# Replacements in an antibody Fv against FlbD

Target, flagellar protein FlbD from Bacillaceae (possibly a single domain): MMELTKLNGRPFVLNTTLIEQVEAAPDTTITLLNGNKIVVRESISEVMDLAERFYRRTWIPASRKGENA

Starting Fv, with heavy (HC) and light (LC) chains each numbered sequentially: VH: EVQLVESGGGLVQPGGSLKLSCAASGFTFSKYDMNWVRQAPGKGLEWVARIFPKELDSDTYYADSVKDRFTISRDDSKNTAYLQMNNLKTEDTAVYYCARYPQSKYEKDSYWGQGTLVTVSS VL: QTVVTQEPSLTVSPGGTVTLTCGSSTGAVTDDDHANWVQQKPGQAPRGLIGSTSNRLSGTPARFSGSLLGGKAALTLSGVQPEDEAEYYCLLRDYGGYVFGGGTKLTVL

In silico complex, binder last:
């Protein structure tokens, strides 16, 4: 889950796993797996950073709990 | 050849209304944002309104100076954008252009119409 | 609210080099502001020159280049020609909308 901002300034939360692509046109436009599009205030690099933080949190907790080596 | 042709300008009294049209040809109109820009006599350019493509629900954005008085719209079947101007003021006197800006760093084209004059005077 | 600031006027000799700047009241101009440069000659409709900071549009002479410089968008004309005498506007993206600068009148003497 990532918190993003619509162009009008309203915050919302997006399921990170639903993102198909992100492009600037010129506003950052997120295409979802179902074909729907959302335009956000965050830059492409900010969206990428938020997505990376989400995937790392999901990965890191599992790695530390499964530590039996 | 790409063309943008504005029409509907004229003389109107304060408090009146006008509807401008921007007829587009030579490109797939439905894929692009459209913008209205105005230029008061002897002054610089002022962005007025933007309308997104249909795939973005034709969402609209306005300059604060015209918010709640102007409405941008589009009819993709006619390749035409519109600007409905209500409660006109003397400071709305300007040449009104429609424009298509580059939408990405890969787009090499930008287009402007010739403009249509709106005069708001008693 | 956003104010976009340009030099009101600049003068350059034919064949010379001049740089026009475009600053924002909200902070440093970056690629995320998607600066556009627009030329307007007297009695004519505006014409786009540069999009997305540095992307030269079709029909824009190679002597025009766009960049970021010292926290501002910049338009550099190298080898200026008499026909480059015009007013130049920058346009910055502002959360769904756009804001024009006040324009720079370029005189070629």
């Amino acid at each position: 889950m990532m918190e993003l901002t619509k162009l009008n300034g309203r915050p919302f939360v997006l399921n990170t796993t639903l993102i198909e692509q992100v492009e600037a046109a010129p506003d950052t436009t997120i295409t979802l797996l179902n074909g729907n599009k959302i335009v956000v205030r965050e830059s492409i690099s900010e969206v990428m950073d938020l997505a990376e933080r989400f995937y790392r949190r999901t990965w890191i907790p599992a790695s530390r709990k499964g530590e039996n080596a | 050849e790409v063309q943008l042709v504005e029409s509907g300008g004229g003389l109107v009294q304060p408090g009146g209304s006008l509807k401008l049209s921007c007829a587009a040809s030579g490109f797939t109109f439905s894929k692009y944002d459209m913008n209205w820009v105005r230029q008061a006599p002897g002054k610089g350019l002022e962005w007025v309104a933007r309308i997104f493509p249909k795939e973005l629900d034709s969402d609209t954005y306005y300059a604060d100076s015209v918010k709640d008085r102007f409405t941008i719209s589009r009819d993709d079947s006619k390749n035409t954008a519109y600007l409905q101007m209500n409660n006109l003021k003397t400071e709305d006197t300007a040449v009104y252009y429609c424009a298509r800006y580059p939408q990405s760093k890969y787009e090499k084209d930008s287009y402007w119409g010739q403009g249509t004059l709106v005069t708001v005077s008693s | 609210q956003t104010v976009v600031t340009q030099e009101p006027s600049l003068t350059v000799s034919p064949g010379g080099t001049v740089t026009l700047t475009c600053g924002s009241s909200t902070g440093a101009v970056t690629d995320d502001d998607h600066a556009n440069w627009v030329q307007q000659k007297p009695g004519q409709a505006p014409r786009g020159l540069i999009g997305s900071t540095s992307n030269r549009l079709s029909g824009t002479p190679a002597r025009f280049s766009g960049s970021l410089l010292g926290g501002k968008a910049a338009l550099t004309l190298s080898g200026v020609q008499p026909e480059d005498e015009a007013e130049y506007y920058c346009l910055l993206r502002d959360y769904g909308g756009y804001v024009f600068g006040g324009g720079t009148k370029l005189t070629v003497l």

All structures and binding outcomes here were predicted by computation, and none was measured in an assay.

Trial 1. The binder was changed by HC Q103V, and predicted binding was impaired. The CDR-H3 glutamine had grazed target A24, A25 and P26. The valine variant could not be placed reliably, so its contacts offered no explanation.

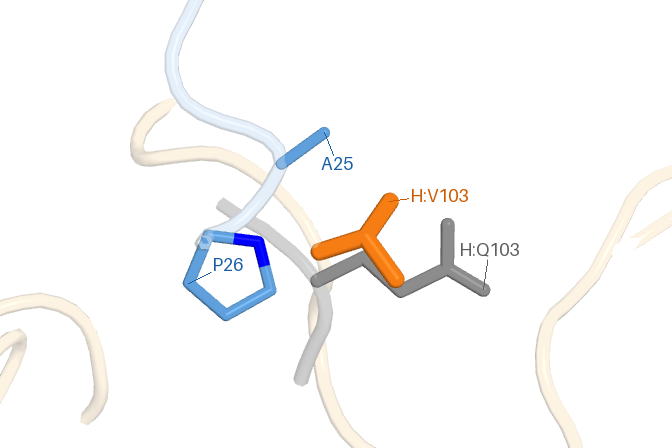
HC Q103V beside target A25 and P26, with the old side chain gray, the new one orange and target residues blue. In every panel, a dashed line is a polar contact in that particular model; only those that persist from model to model count as bonds in the text.

Trial 2. HC L56I was expected to lower affinity for the target. The CDR-H2 leucine had rested against target K37 and V39, both strand residues, while isoleucine gave no dependable complex. The two are similarly hydrophobic, which suggested that the position of the branch mattered.

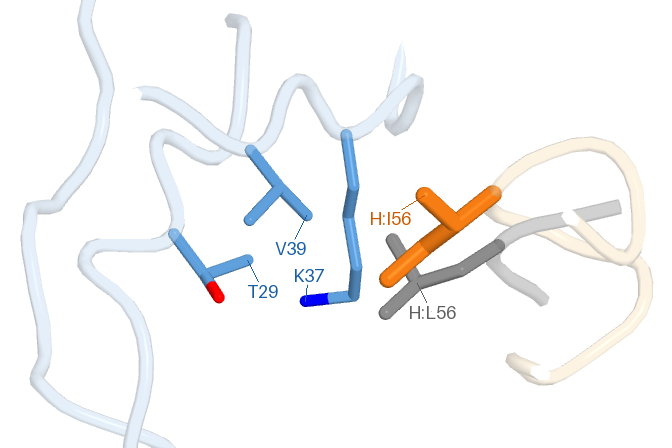
HC L56I with target T29, K37 and V39.

Trial 3. The LC Y95E variant was predicted to engage the target far less strongly than the running best. The CDR-L3 tyrosine had lain against target R41, and with glutamate the binding geometry was uncertain. A complementary charge was apparently no substitute for a broad ring alongside the arginine.

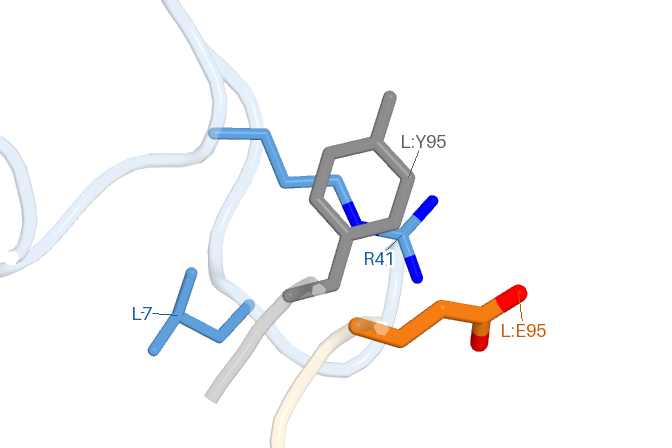
LC Y95E with target L7 and R41.

Trial 4. The replacement HC Q103R enhanced predicted binding. Where glutamine had only skimmed target A24 to P26, arginine settled against A25, perhaps because its longer side chain reached that small nonpolar surface more easily. This variant became the running best.

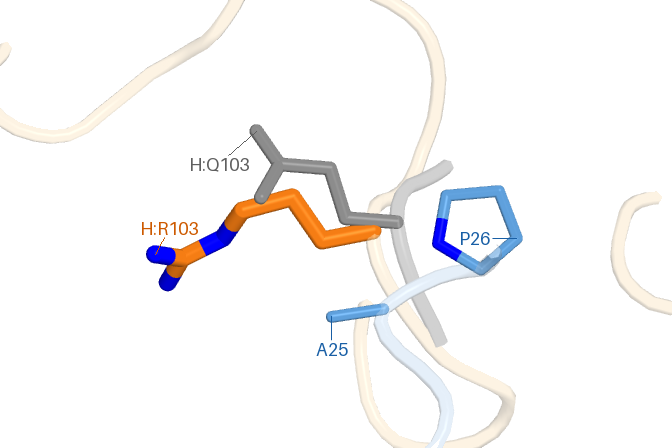
HC Q103R with target A25 and P26.

Trial 5. LC Y95S was expected to lower affinity sharply. Tyrosine's close contact with target R41 gave way to marginal contact with L7 and R41. Serine kept a hydroxyl but lacked the ring and its reach, again suggesting a need for aromatic bulk.

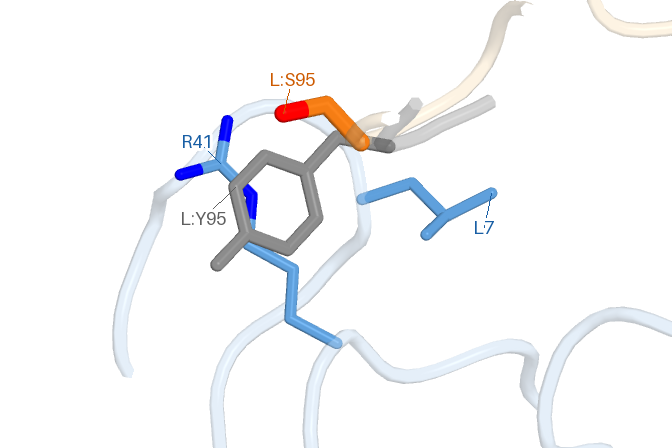
LC Y95S with target L7 and R41.

Trial 6. The variant with HC R103L and LC Y98D was modelled as binding far less strongly than the running best. The arginine had leaned on target A25, and the CDR-L3 tyrosine had brushed target P26. No reliable arrangement emerged for the variant, and the loss could not be assigned to either replacement.

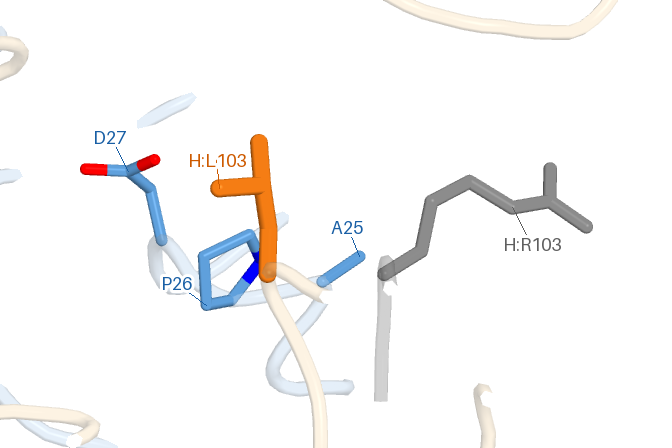
HC R103L, laid onto the earlier design's pose, with target A25, P26 and D27.

Trial 7. The binder was changed by LC R93I, with about no net effect on predicted binding. Isoleucine kept this CDR-L3 position against target P26 but lost arginine's contact and salt bridge with target D27. That ion pair therefore seemed to bring little net benefit. The running best kept arginine.

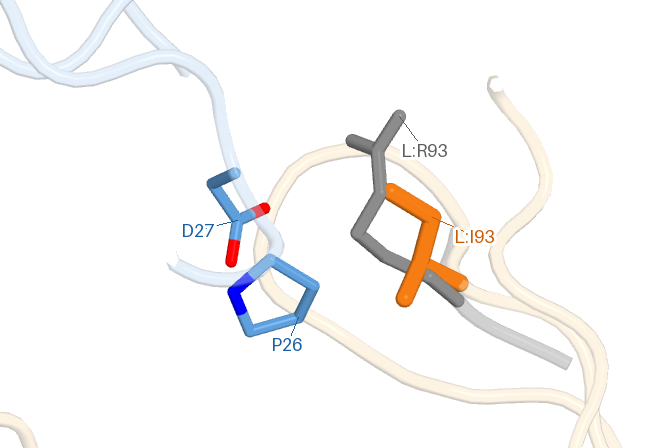
LC R93I with target P26 and D27.

Trial 8. LC D32G was expected to reduce affinity. The CDR-L1 aspartate had just reached target S43, whereas glycine held no lasting contact. So faint an interaction hardly explained the loss, although glycine may also have loosened the loop.

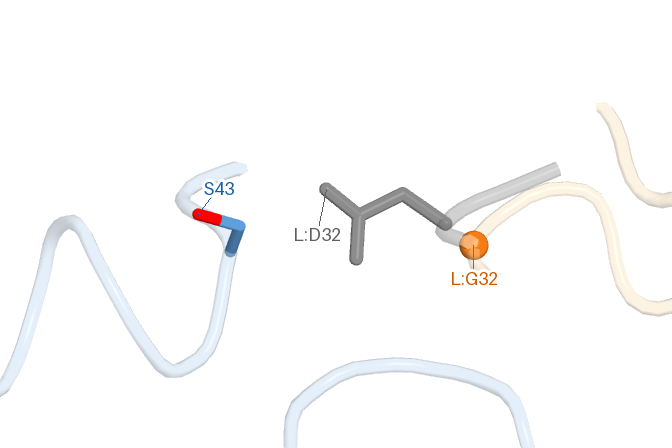
LC D32G with target S43.

Trial 9. The HC E55R variant was predicted to bind much more weakly than the running best. The CDR-H2 glutamate had lain along target K37, and the arginine variant had no trustworthy placement. Repulsion between two positive side chains was a plausible cause.

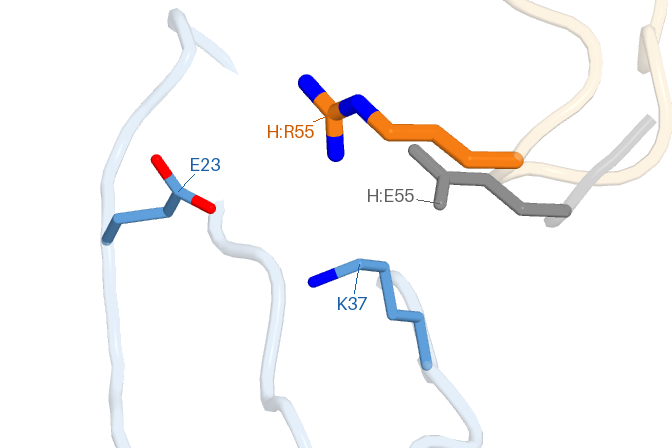
HC E55R with target E23 and K37.

Trial 10. LC H34N and LC R93L were made together, and predicted binding improved. In CDR-L1, asparagine stayed against target P26 but lost histidine's hydrogen bond to its backbone. Leucine contacted target P26 and D27 without the salt bridge, and HC R103 eased away from target A25. A better fit around the proline may have outweighed these losses, but the contacts did not show why, and neither replacement was tested alone. Both were carried forward.

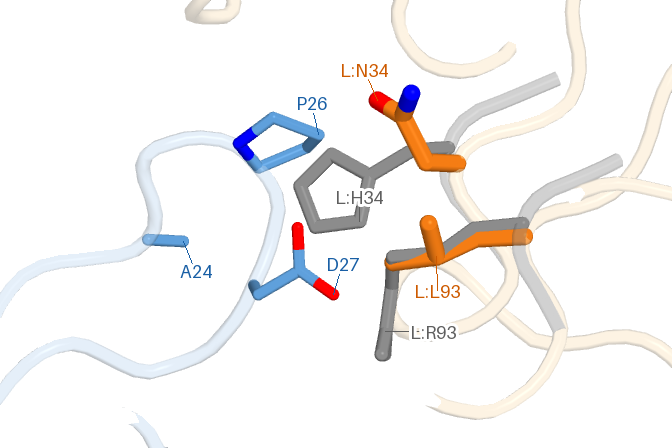
LC R93L and LC H34N with target A24, P26 and D27.

Trial 11. HC E55D with LC L93K was expected to lower affinity. Aspartate formed a salt bridge with target K37, which glutamate had simply rested against, and lysine kept leucine's contacts with target P26 and D27. Nearby, LC G96 lost its backbone hydrogen bond to target D27. That loss may have contributed, though the effects of the two replacements could not be separated.

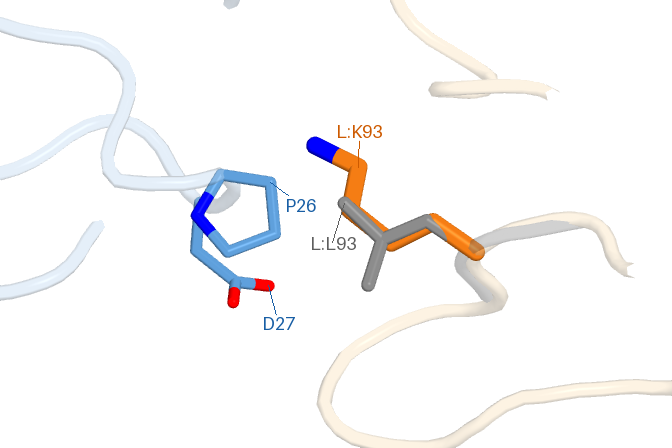
LC L93K with target P26 and D27.

Trial 12. The variant with HC S104I and LC Y95Q was computed to engage the target far less strongly than the running best. The CDR-H3 serine had grazed target A24, and the tyrosine had lain against target R41. The new complex was too uncertain to interpret. Losing the tyrosine fitted trials 3 and 5 as a cause, but the isoleucine's share was unknown.

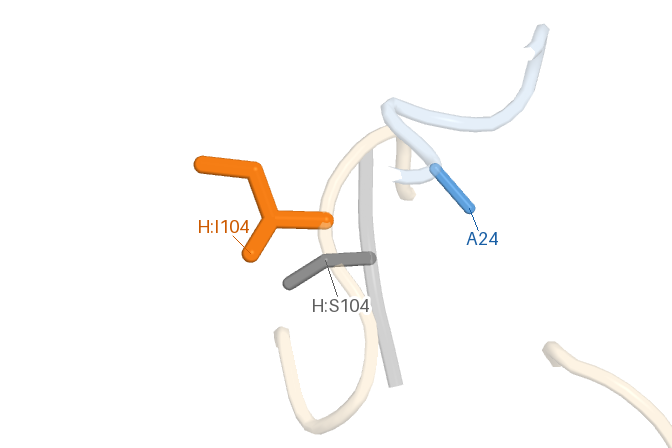
HC S104I, laid onto the earlier design's pose, with target A24.

Trial 13. The binder received HC F52Y and HC P102T, and a large impairment of predicted binding followed. In CDR-H2, phenylalanine's contact with target L7 was exchanged for tyrosine's contact with V39 and hydrogen bond to D27. In CDR-H3, threonine brushed target P26, where proline had made no persistent contact. The tyrosine hydroxyl may have drawn the ring away from target L7, or removing proline may have altered the loop.

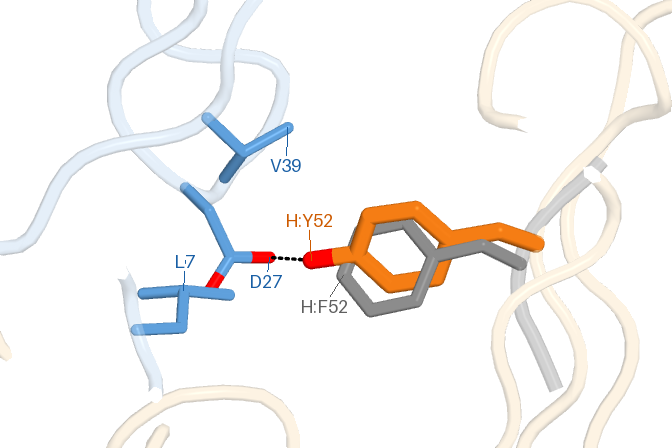
HC F52Y with target L7, D27 and V39.

Trial 14. LC G97T was expected to raise affinity for the target. Neither residue made sustained contact with FlbD, so contacts did not explain the gain. Threonine, being less flexible than glycine, may have steadied CDR-L3 beside LC Y95 and G96. The replacement joined the running best.

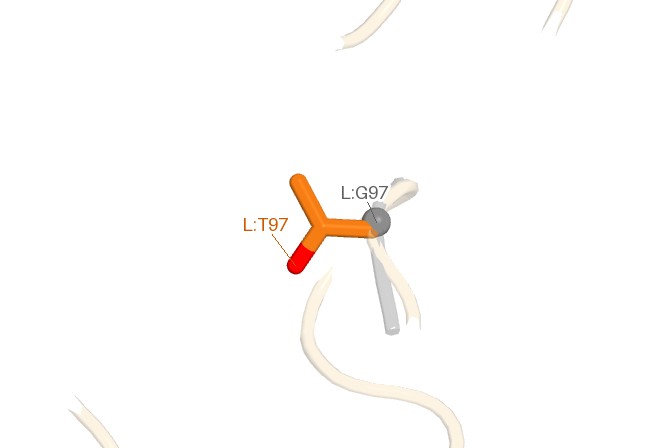
LC G97T, with no target residue close enough to be drawn.

Trial 15. The variant with HC E55D and LC L93R was predicted to bind far less strongly than the running best. Aspartate again turned glutamate's contact with target K37 into a salt bridge, while arginine kept leucine's contacts with target P26 and D27 and added a bridge to D27. The contacts did not account for the drop. One possibility was that stripping water from these charges cost more than pairing them repaid.

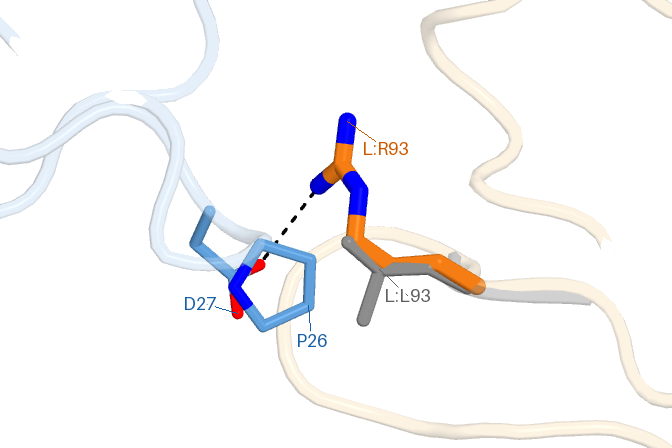
LC L93R with target P26 and D27.

Trial 16. The replacement HC R103F greatly impaired predicted binding. In the running best, arginine only skimmed target A24, A25 and P26, whereas phenylalanine sat against A25. Contact with that alanine was thus not enough. Together with the valine and leucine variants, this suggested a partly exposed position better suited to a long, polar side chain.

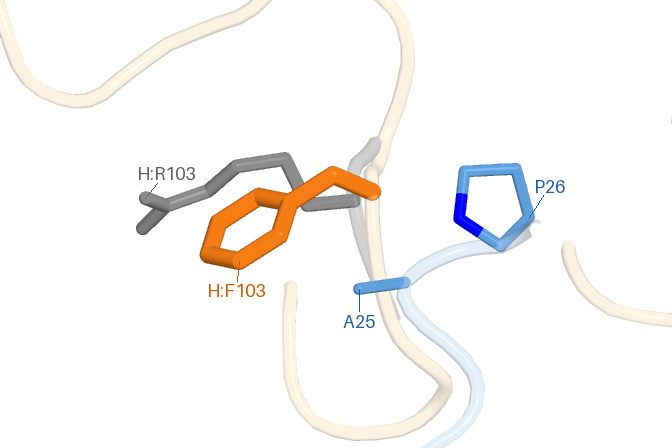
HC R103F with target A25 and P26.

Trial 17. HC R50A was expected to lower affinity greatly. The CDR-H2 arginine had formed a salt bridge with target D27, and the alanine variant could not be positioned with confidence. With leucine at LC 93, this had been the binder's only salt bridge to that aspartate, and it probably served as an anchor.

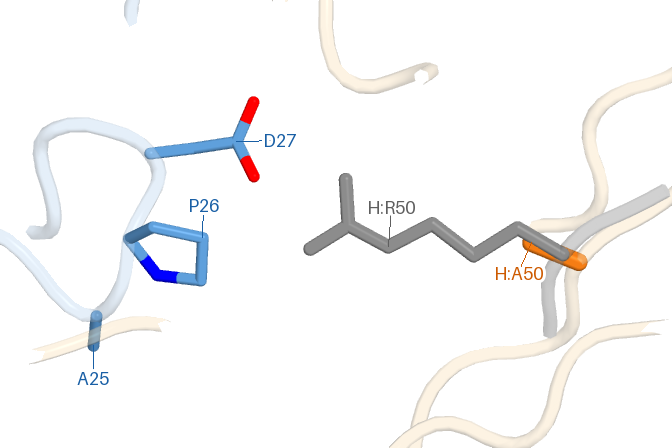
HC R50A, laid onto the earlier design's pose, with target A25, P26 and D27.

The best design overall came from trial 14 and carried HC Q103R, LC H34N, LC R93L and LC G97T. Its predicted binding was far better than that of the start, and its interface was modelled with confidence.

Final Fv: VH: EVQLVESGGGLVQPGGSLKLSCAASGFTFSKYDMNWVRQAPGKGLEWVARIFPKELDSDTYYADSVKDRFTISRDDSKNTAYLQMNNLKTEDTAVYYCARYPRSKYEKDSYWGQGTLVTVSS VL: QTVVTQEPSLTVSPGGTVTLTCGSSTGAVTDDDNANWVQQKPGQAPRGLIGSTSNRLSGTPARFSGSLLGGKAALTLSGVQPEDEAEYYCLLLDYGTYVFGGGTKLTVL

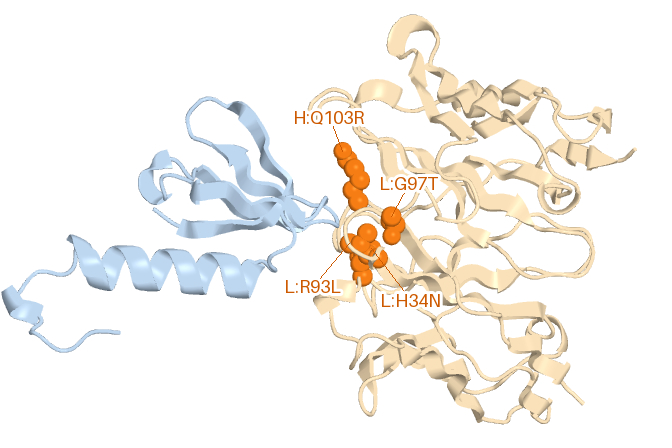
The whole final complex, with the target pale blue, the binder pale orange and side chains that differ from the start as orange spheres.

The predictions favored a binder that surrounded the target loop at P26 and D27. D27 took a salt bridge from HC R50 and a hydrogen bond from the LC G96 backbone, while P26 was met by uncharged LC N34 and L93, favored as a pair. Target L7 and V39 were covered by aromatic and aliphatic side chains: HC F52 on both, framework HC Y61 on L7, and HC L56 on V39. Target K37 lay against HC L56 and acidic HC E55, and target R41 was best served by the ring of LC Y95. Outside this core, arginine was preferred at HC 103 and threonine at LC 97.

The predictions argued against removing HC R50 or LC Y95, reversing the charge at HC 55, or placing isoleucine at HC 56, a hydrophobic residue at HC 103 or glycine at LC 32. Extra polar contacts were a poor guide, since the paired replacements that added salt bridges or a hydrogen bond were all predicted to bind more weakly.